The target was the tRNA-binding domain of Enterococcus faecalis methionine–tRNA ligase.

Target sequence: DFDKVELKVAEVIDCKKVKGADKLLQFRLDAGDENHRQILSGIAEFYPDPAALIGKKVVIVANLKPRKMRGQISQGMILSAESPEGKLQIVEAPKEMPNGAGIA

Starting antibody Fv, numbered sequentially along each chain: VH: EVQLVESGGGLVQPGGSLRLSCAASGFTFSEHDMHWVRQAPGKGLEWVSAIDEDGSETYYADSVKGRFTISRDNSKNTLYLQMNSLRAEDTAVYYCARMYVNEKRYRMFIDVWGQGTLVTVSS VL: DIQMTQSPSSLSASVGDRVTITCQASQDIMTFLNWYQQKPGKAPKLLIYDASKLQTGVPSRFSGSGSGTDFTFTISSLQPEDIATYYCQQDQIIPFTFGQGTKVEIK

Predicted structure:
């Protein structure tokens, strides 16, 4: 089961707060697929300026079954690291890594 | 073959109630979100309500919230729409629709519709 | 709510003509855009999902393109059986919303 998890590099194309859901950010991501992905993530309190994430390379779980979050389709999961103190940061990939690159 | 068959439509007075049913066959009903979409005579399509696969989440258009209740019985492969406090503007053909999950493309979308059942709200 | 505006509201074309219908969303919906065909007296039928992907069993004369706010649906060579009303629909955010429809007729 663990060997079936696919991690990919994705570029944040857009990121904004979800209206009516103060804790959710809506990400538009280029993960190297034909079309961009939409991913919802509950990390808004750690990123009060979501636009600052635009252009960053992040790591996603690319092969999750799509699911709904507050009425929107989420097409994956963005990896985050959380410190023992509860500080959270998105896991970033090198800027030069191409979108859709696999991670092992 | 995937089939959705609506029933329970009819003529009802304003303020009245009606319960629609949608019988599903040809697929694993409990693995799919389900939707109701309506179409007033001579008009376009209007989304009404959705329910997730196990019934734990329900969604409603503002025009019906508080009056309509979507539910499902996965043991009977049946979707329901309880319509209360009906108004003339609720007159429409009501369609049951399946939301399909394309895991290869990581997408969900309505792919199959029933034939519809007519609800007429009139004095 | 996301408003979907179709153009034109109706059109009349000859068999073999190229038919183009446009759909504009009131905000960026990426490629969360589907196209449905509804023949008179029938339920809608899915033709295109995810803006450009052809549903299984749908003839290749139907196609879709676009992303963001502007989308195009094309019938490359209109056939008699294509007489119908065509709807775009966004499925990015509930409530899902439809364009007002485009009625296509043969002249």
């Amino acid at each position: 089961d663990f060997d079936k998890v696919e991690l990919k590099v994705a570029e944040v194309i857009d990121c904004k707060k979800v209206k009516g859901a103060d804790k959710l950010l809506q990400f538009r991501l280029d993960a190297g697929d034909e079309n961009h992905r939409q991913i919802l993530s509950g990390i808004a309190e750690f990123y009060p300026d979501p636009a600052a994430l635009i252009g960053k390379k992040v790591v996603i779980v690319a092969n999750l079954k799509p699911r709904k979050m507050r009425g929107q389709i989420s097409q994956g999961m963005i990896l985050s690291a959380e410190s023992p103190e509860g500080k959270l940061q998105i896991v970033e990939a090198p800027k030069e890594m191409p979108n859709g690159a696999g991670i092992a | 073959e995937v089939q959705l068959v609506e029933s329970g439509g009819g003529l009802v007075q304003p303020g009245g109630s009606l319960r629609l049913s949608c019988a599903a066959s040809g697929f694993t009903f409990s693995e799919h979100d389900m939707h109701w979409v309506r179409q007033a005579p001579g008009k376009g399509l209007e989304w009404v309500s959705a329910i997730d696969e196990d019934g734990s989440e329900t969604y409603y258009a503002d025009s019906v919230k508080g009056r309509f209740t979507i539910s499902r019985d996965n043991s009977k492969n049946t979707l329901y729409l309880q319509m209360n406090s009906l108004r003339a503007e609720d007159t429409a053909v009501y369609y049951c629709a399946r939301m399909y999950v394309n895991e290869k493309r990581y997408r969900m979308f309505i792919d199959v519709w029933g034939q519809g059942t007519l609800v007429t709200v009139s004095s | 709510d996301i408003q979907m505006t179709q153009s034109p509201s109706s059109l009349s074309a000859s068999v073999g003509d190229r038919v183009t219908i446009t759909c504009q969303a009131s905000q960026d919906i990426m490629t969360f855009l589907n196209w449905y065909q509804q023949k008179p007296g029938k339920a809608p039928k899915l033709l295109i999902y995810d803006a450009s992907k052809l549903q299984t069993g749908v003839p290749s004369r139907f196609s879709g393109s676009g992303s963001g706010t502007d989308f195009t649906f094309t019938i490359s060579s209109l056939q008699p059986e294509d007489i119908a009303t065509y709807y775009c629909q966004q499925d990015q955010i509930i409530p899902f919303t439809f364009g007002q429809g485009t009625k296509v007729e043969i002249k």

All structures and binding effects described here were computed, and none was measured.

## Round 1: VH 106

VH Tyr106, which lay against target Arg37, Ala62 and Asn63, was changed to Arg. For this variant, predicted binding improved, and it became the working design. Arg kept the hydrogen bonds to target Ala62 and Gln75 but brought a like charge near Arg37, so the contacts did not explain the gain.

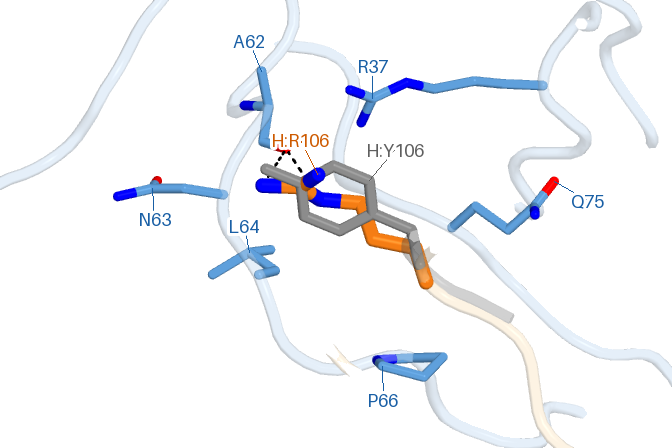
VH Tyr106 to Arg near target Arg37, Ala62 and Gln75, with the old side chain gray, the new one orange and target residues blue. These views use one predicted model apiece and draw its polar contacts as dashes; some don't hold up in repeat predictions, and the text doesn't count them.

## Round 2: VH 59 and 106, VL 50

VH Tyr59 went to Arg, VH Arg106 to Gln and VL Asp50 to Thr. Arg106 had packed against target Arg37, while the others made only glancing contacts. Incorporating all three reduced expected affinity, so they were dropped. Gln106 shifted toward target Leu64 and Pro66, and any benefit from removing the like charge was apparently outweighed.

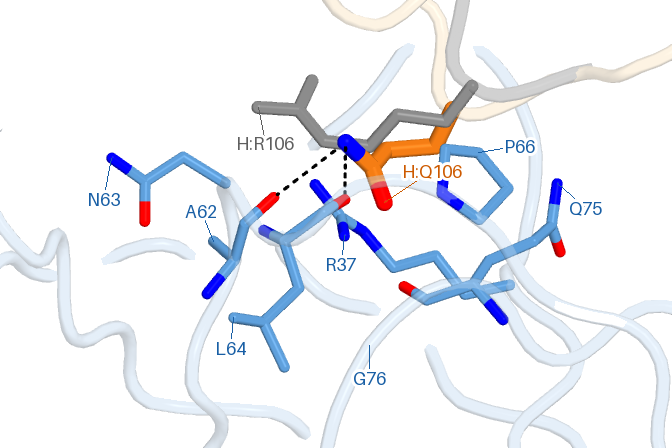
VH Arg106 to Gln near target Arg37, Leu64, Pro66 and Gln75.

## Round 3: VL 50

VL Asp50, which grazed target Asn35, was changed to Thr alone. Compared with the working design, this was predicted to weaken binding. No reliable pose emerged, but Asp had hydrogen-bonded to Asn35 in the starting model, and branched Thr may have suited that partner less well.

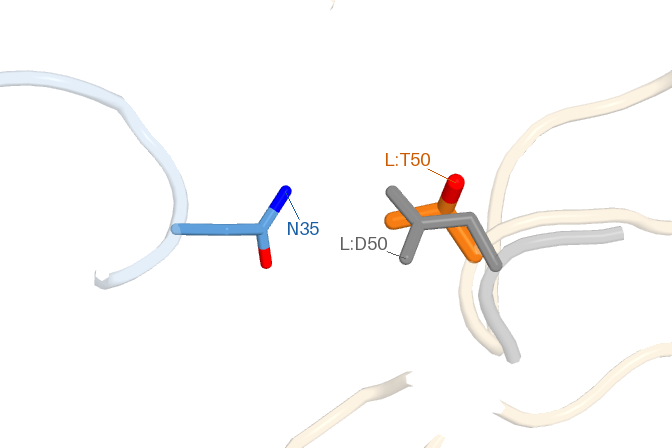
VL Asp50 to Thr beside target Asn35.

## Round 4: VH 33

VH Asp33, in a salt bridge with target Lys68, was changed to Ile. In simulations, the variant was predicted to bind less favorably than the working design. Its pose was uncertain, but a hydrocarbon side chain could not have replaced the charge pairing, which was the likely cost.

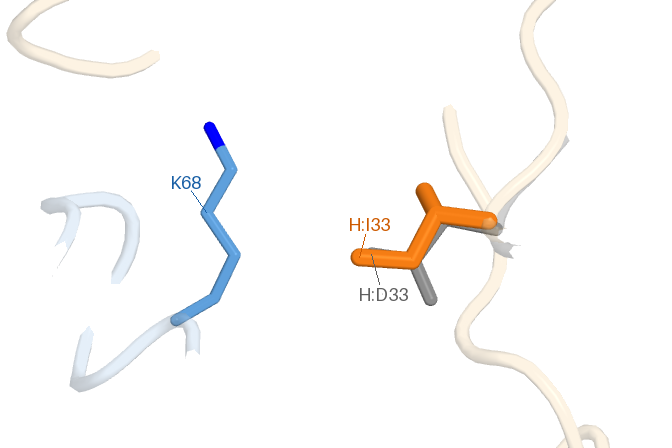
VH Asp33 to Ile beside target Lys68.

## Round 5: VH 33 and 107

VH Asp33, the partner of target Lys68, went to Arg, and VH Arg107, which skimmed target Pro66, Ile73 and Gln75, went to Gln. Predicted affinity was severely compromised, and the pose was unreliable. Replacing an attraction to Lys68 with a repulsion was a plausible cause, though Gln107 may have contributed.

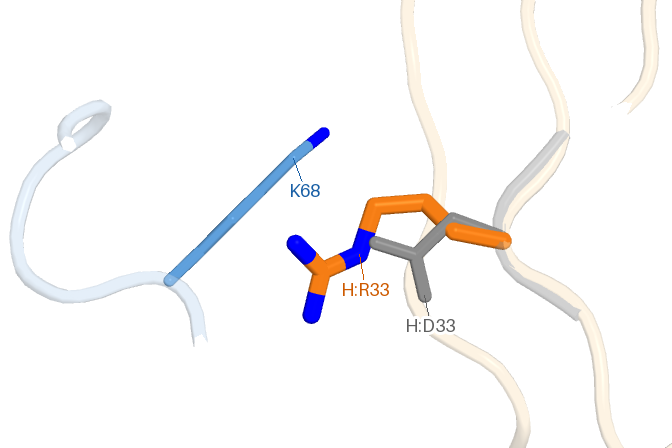
VH Asp33 to Arg beside target Lys68, with the variant overlaid on the earlier design's pose.

## Round 6: VL 30 and 32

VL Met30 was changed to Pro and VL Phe32 to Tyr. Met had rested on target Arg28, His36, Arg37 and Gln38, and Phe on Gln38 and Ile73. For this pair, computed binding was much lower, with no dependable pose. Proline lacks methionine's reach and constrains the backbone, while tyrosine's hydroxyl may have fitted poorly.

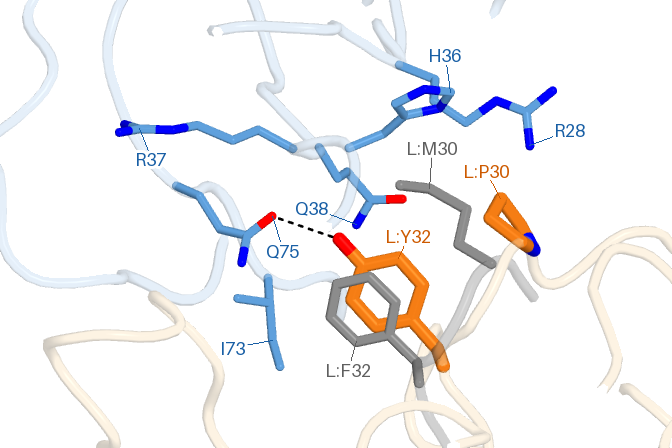
VL Met30 to Pro and Phe32 to Tyr near target Arg28, His36, Gln38 and Ile73.

## Round 7: VL 50 and 93

VL Asp50, just reaching target Asn35, and VL Ile93, packed against target Gln72, both became Ser. Predicted binding deteriorated sharply. The model could not place the antibody confidently, but small, polar Ser probably gave up Ile93's packing, perhaps compounding the loss of Asp50.

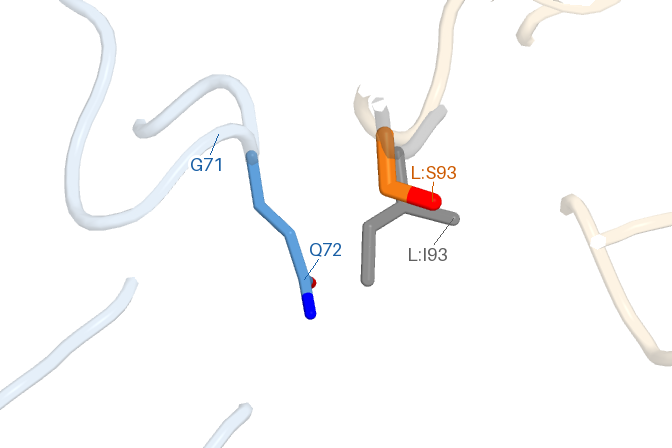
VL Ile93 to Ser near target Gly71 and Gln72.

## Round 8: VH 105, VL 92 and 94

VH Arg105 went to Tyr, VL Gln92 to Ala and VL Ile94 to Leu. Arg105 had brushed target Gln75, Gln92 had hydrogen-bonded to target Gln38, and Ile94 had lain against target Lys68 and Gly71. Together, the changes were expected to cut affinity substantially. Ala could not make Gln92's side-chain hydrogen bond, but with three changes and no trustworthy pose, the cause stayed open.

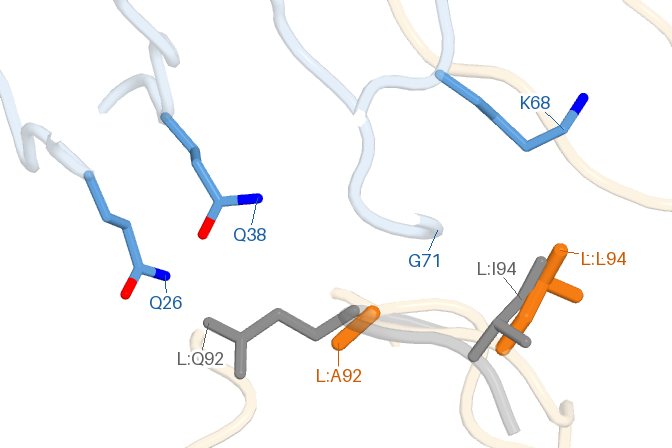
VL Gln92 to Ala and Ile94 to Leu near target Gln38, Lys68 and Gly71.

## Round 9: VH 99 and 105, VL 94

VH Met99 went to Glu, VH Arg105 to Thr and VL Ile94 to Val. Met99 and Ile94 had both packed against target Lys68, and Arg105 had brushed target Gln75. The trio was predicted to enhance affinity and was carried forward. Glu99 formed a salt bridge with Lys68, while Val94 left that lysine but kept a backbone hydrogen bond to target Gly71. A second acid at Lys68 was a plausible source of the gain, though it was never tested alone.

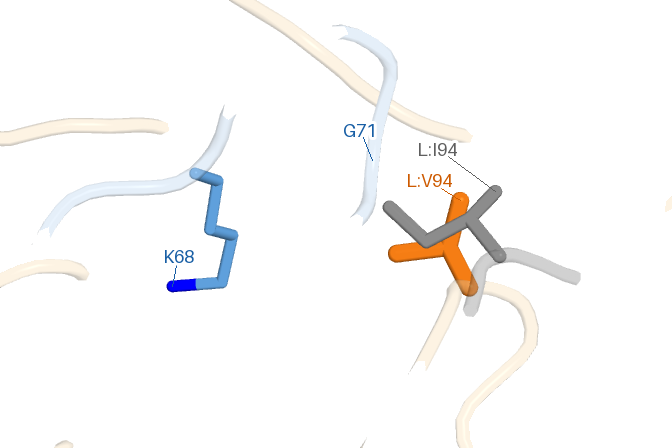
VL Ile94 to Val near target Lys68 and Gly71.

## Round 10: VH 59, VL 50

VH Tyr59, lying against target Lys68 and Gly71, went to Gly, and VL Asp50, now hydrogen-bonded to target Asn35, went to Leu. The modelled variant was expected to bind far less favorably than the working design. Gly59 made no lasting contact, and Leu50 touched Asn35 without a hydrogen bond. Losing both the ring and the polar partner probably accounted for the drop.

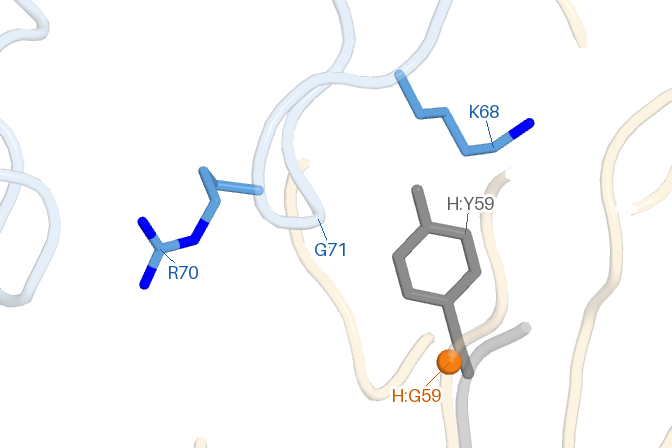
VH Tyr59 to Gly near target Lys68, Arg70 and Gly71.

## Round 11: VH 31, 59 and 99

VH Glu31 and Glu99 became Phe, and VH Tyr59 became Ile. Glu31's backbone had hydrogen-bonded to target Lys65, while the other two had contacted target Lys68. Predicted affinity was badly compromised, and no convincing pose was found. Stripping two acids from around these lysines probably hurt.

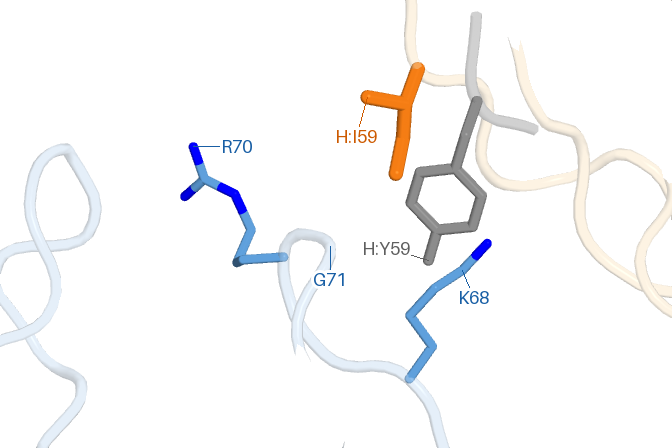
VH Tyr59 to Ile near target Lys68, Arg70 and Gly71.

## Round 12: VH 33, VL 32 and 93

VH Asp33 and VL Phe32 went to Trp, and VL Ile93 to Tyr. Asp33 had paired with target Lys68, Phe32 had covered target Gln38, Ile73 and Gln75, and Ile93 had touched target Gln72. For this set, computed binding was lower. Trp32 kept the same partners and Tyr93 added a hydrogen bond to target Gln26, but Trp33 merely leaned on Lys68. The extra bulk apparently could not repay the lost salt bridge.

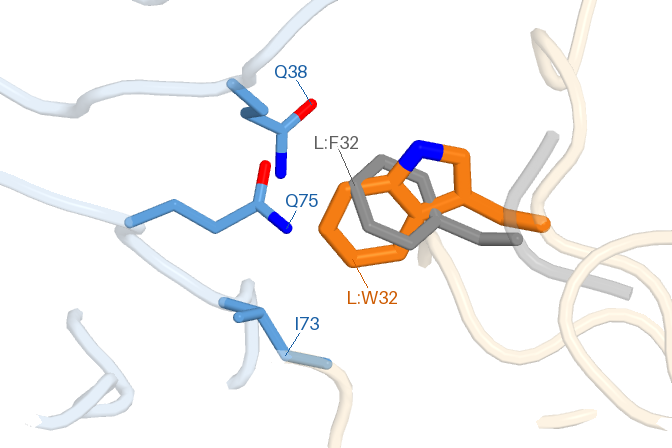
VL Phe32 to Trp near target Gln38, Ile73 and Gln75.

## Round 13: VH 107, VL 32 and 50

VH Arg107 went to Tyr, VL Phe32 to Ile and VL Asp50 to Ser. Arg107 had skimmed target Ile73 and Gln75, Phe32 had packed against those and Gln38, and Asp50 had hydrogen-bonded to target Asn35. Predicted binding deteriorated markedly. Tyr107 and Ser50 both hydrogen-bonded to Asn35, but Ile32 reached only Gln38, making the missing ring a likely contributor.

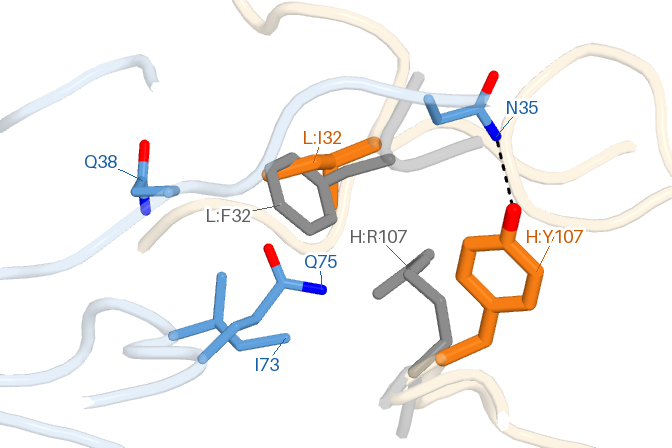
VL Phe32 to Ile and VH Arg107 to Tyr near target Asn35, Gln38, Ile73 and Gln75.

## Round 14: VH 101, VL 94 and 96

VH Val101 went to Ile, VL Val94 back to Ile and VL Phe96 to Tyr. Val101 had rested on target Lys65 and Pro66, Val94 on target Gly71, and Phe96 on target Lys68. Incorporating these boosted expected affinity, giving a new working design. Ile101 kept the same partners, Ile94 regained Lys68, and Tyr96 only grazed it. The longer aliphatic side chains may have filled the interface better, though no change was isolated.

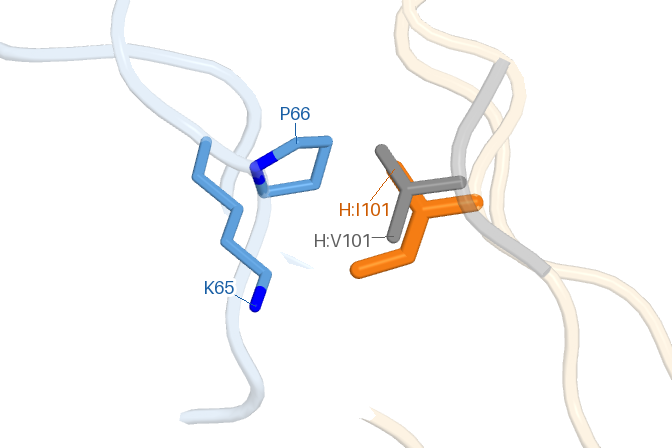
VH Val101 to Ile against target Lys65 and Pro66.

## Round 15: VH 107 and 108

VH Arg107, now hydrogen-bonded to target Gln75, went to Tyr, and VH Met108, packed against target Pro66 and Ile73, went to Pro. The pair was predicted to enhance affinity and was kept. Tyr107 made little contact, Pro108 held both hydrophobic partners, and VH Asp33 gained a salt bridge to target Lys65. Proline may have stiffened the loop in a useful shape, and Tyr107 now seemed an unlikely sole cause of round 13's drop.

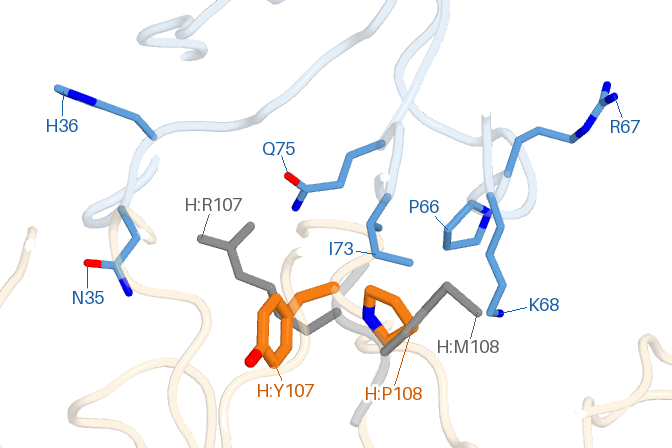
VH Arg107 to Tyr and Met108 to Pro near target Pro66, Ile73 and Gln75.

## Round 16: VH 53, 101 and 108

VH Glu53 went to Phe, VH Ile101 to Thr and VH Pro108 to Gly. Glu53 had touched target Lys65, Ile101 target Pro66, and Pro108 both Pro66 and Ile73. In simulations, the variant was predicted to bind less favorably than the working design, and it was set aside. All three replacements made only faint contact, and VH Asp33 lost its bridge to Lys65. Thinner hydrophobic packing and a looser loop were plausible causes.

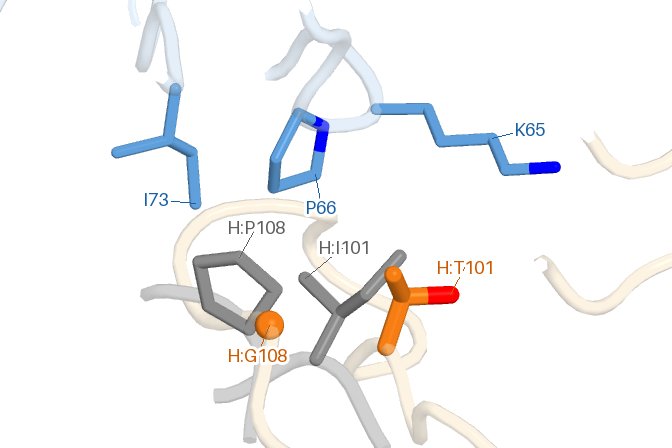
VH Ile101 to Thr and Pro108 to Gly near target Lys65, Pro66 and Ile73.

## What the predictions favored

The round 15 design was the best overall, with a confidently modelled interface and far better predicted binding than the start. It carried VH Glu99, Ile101, Thr105, Arg106, Tyr107 and Pro108, plus VL Tyr96.

Final sequence: VH: EVQLVESGGGLVQPGGSLRLSCAASGFTFSEHDMHWVRQAPGKGLEWVSAIDEDGSETYYADSVKGRFTISRDNSKNTLYLQMNSLRAEDTAVYYCAREYINEKTRYPFIDVWGQGTLVTVSS VL: DIQMTQSPSSLSASVGDRVTITCQASQDIMTFLNWYQQKPGKAPKLLIYDASKLQTGVPSRFSGSGSGTDFTFTISSLQPEDIATYYCQQDQIIPYTFGQGTKVEIK

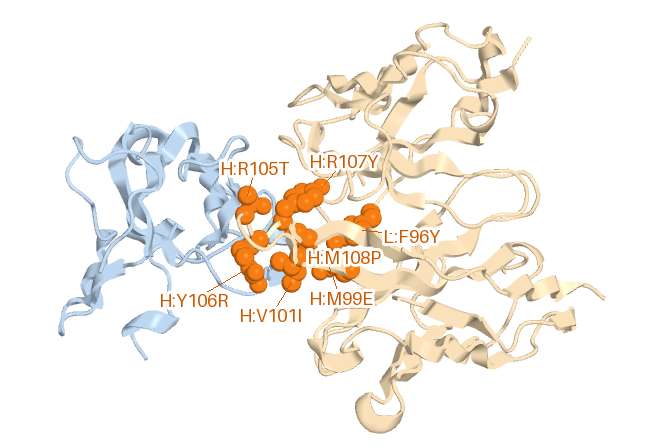
The final complex, with the target pale blue, the binder pale orange and side chains that differ from the start as orange spheres.

The predictions favored acids at VH 33 and 99 facing target Lys68, with Asp33 also reaching Lys65, and packing from VH Tyr59 and VL Ile94 alongside. Target Pro66 and Ile73 suited hydrophobic partners: VH Ile101, VH Pro108 and the ring of VL Phe32. VL Met30 spanned target Arg28 and His36 to Gln38, and VL Ile93 covered target Gln72. Polar contacts came from VL Asp50 to target Asn35, VL Gln92 to target Gln38 and VL Lys53 to target Glu34.

Only three preferences rested on single changes: Arg over Tyr at VH 106, Asp over Ile at VH 33, and Asp over Thr at VL 50. More tentatively, the predictions argued against replacing the acids near the target's lysines with basic or greasy residues, and against trading well-packed side chains for Gly or Ser.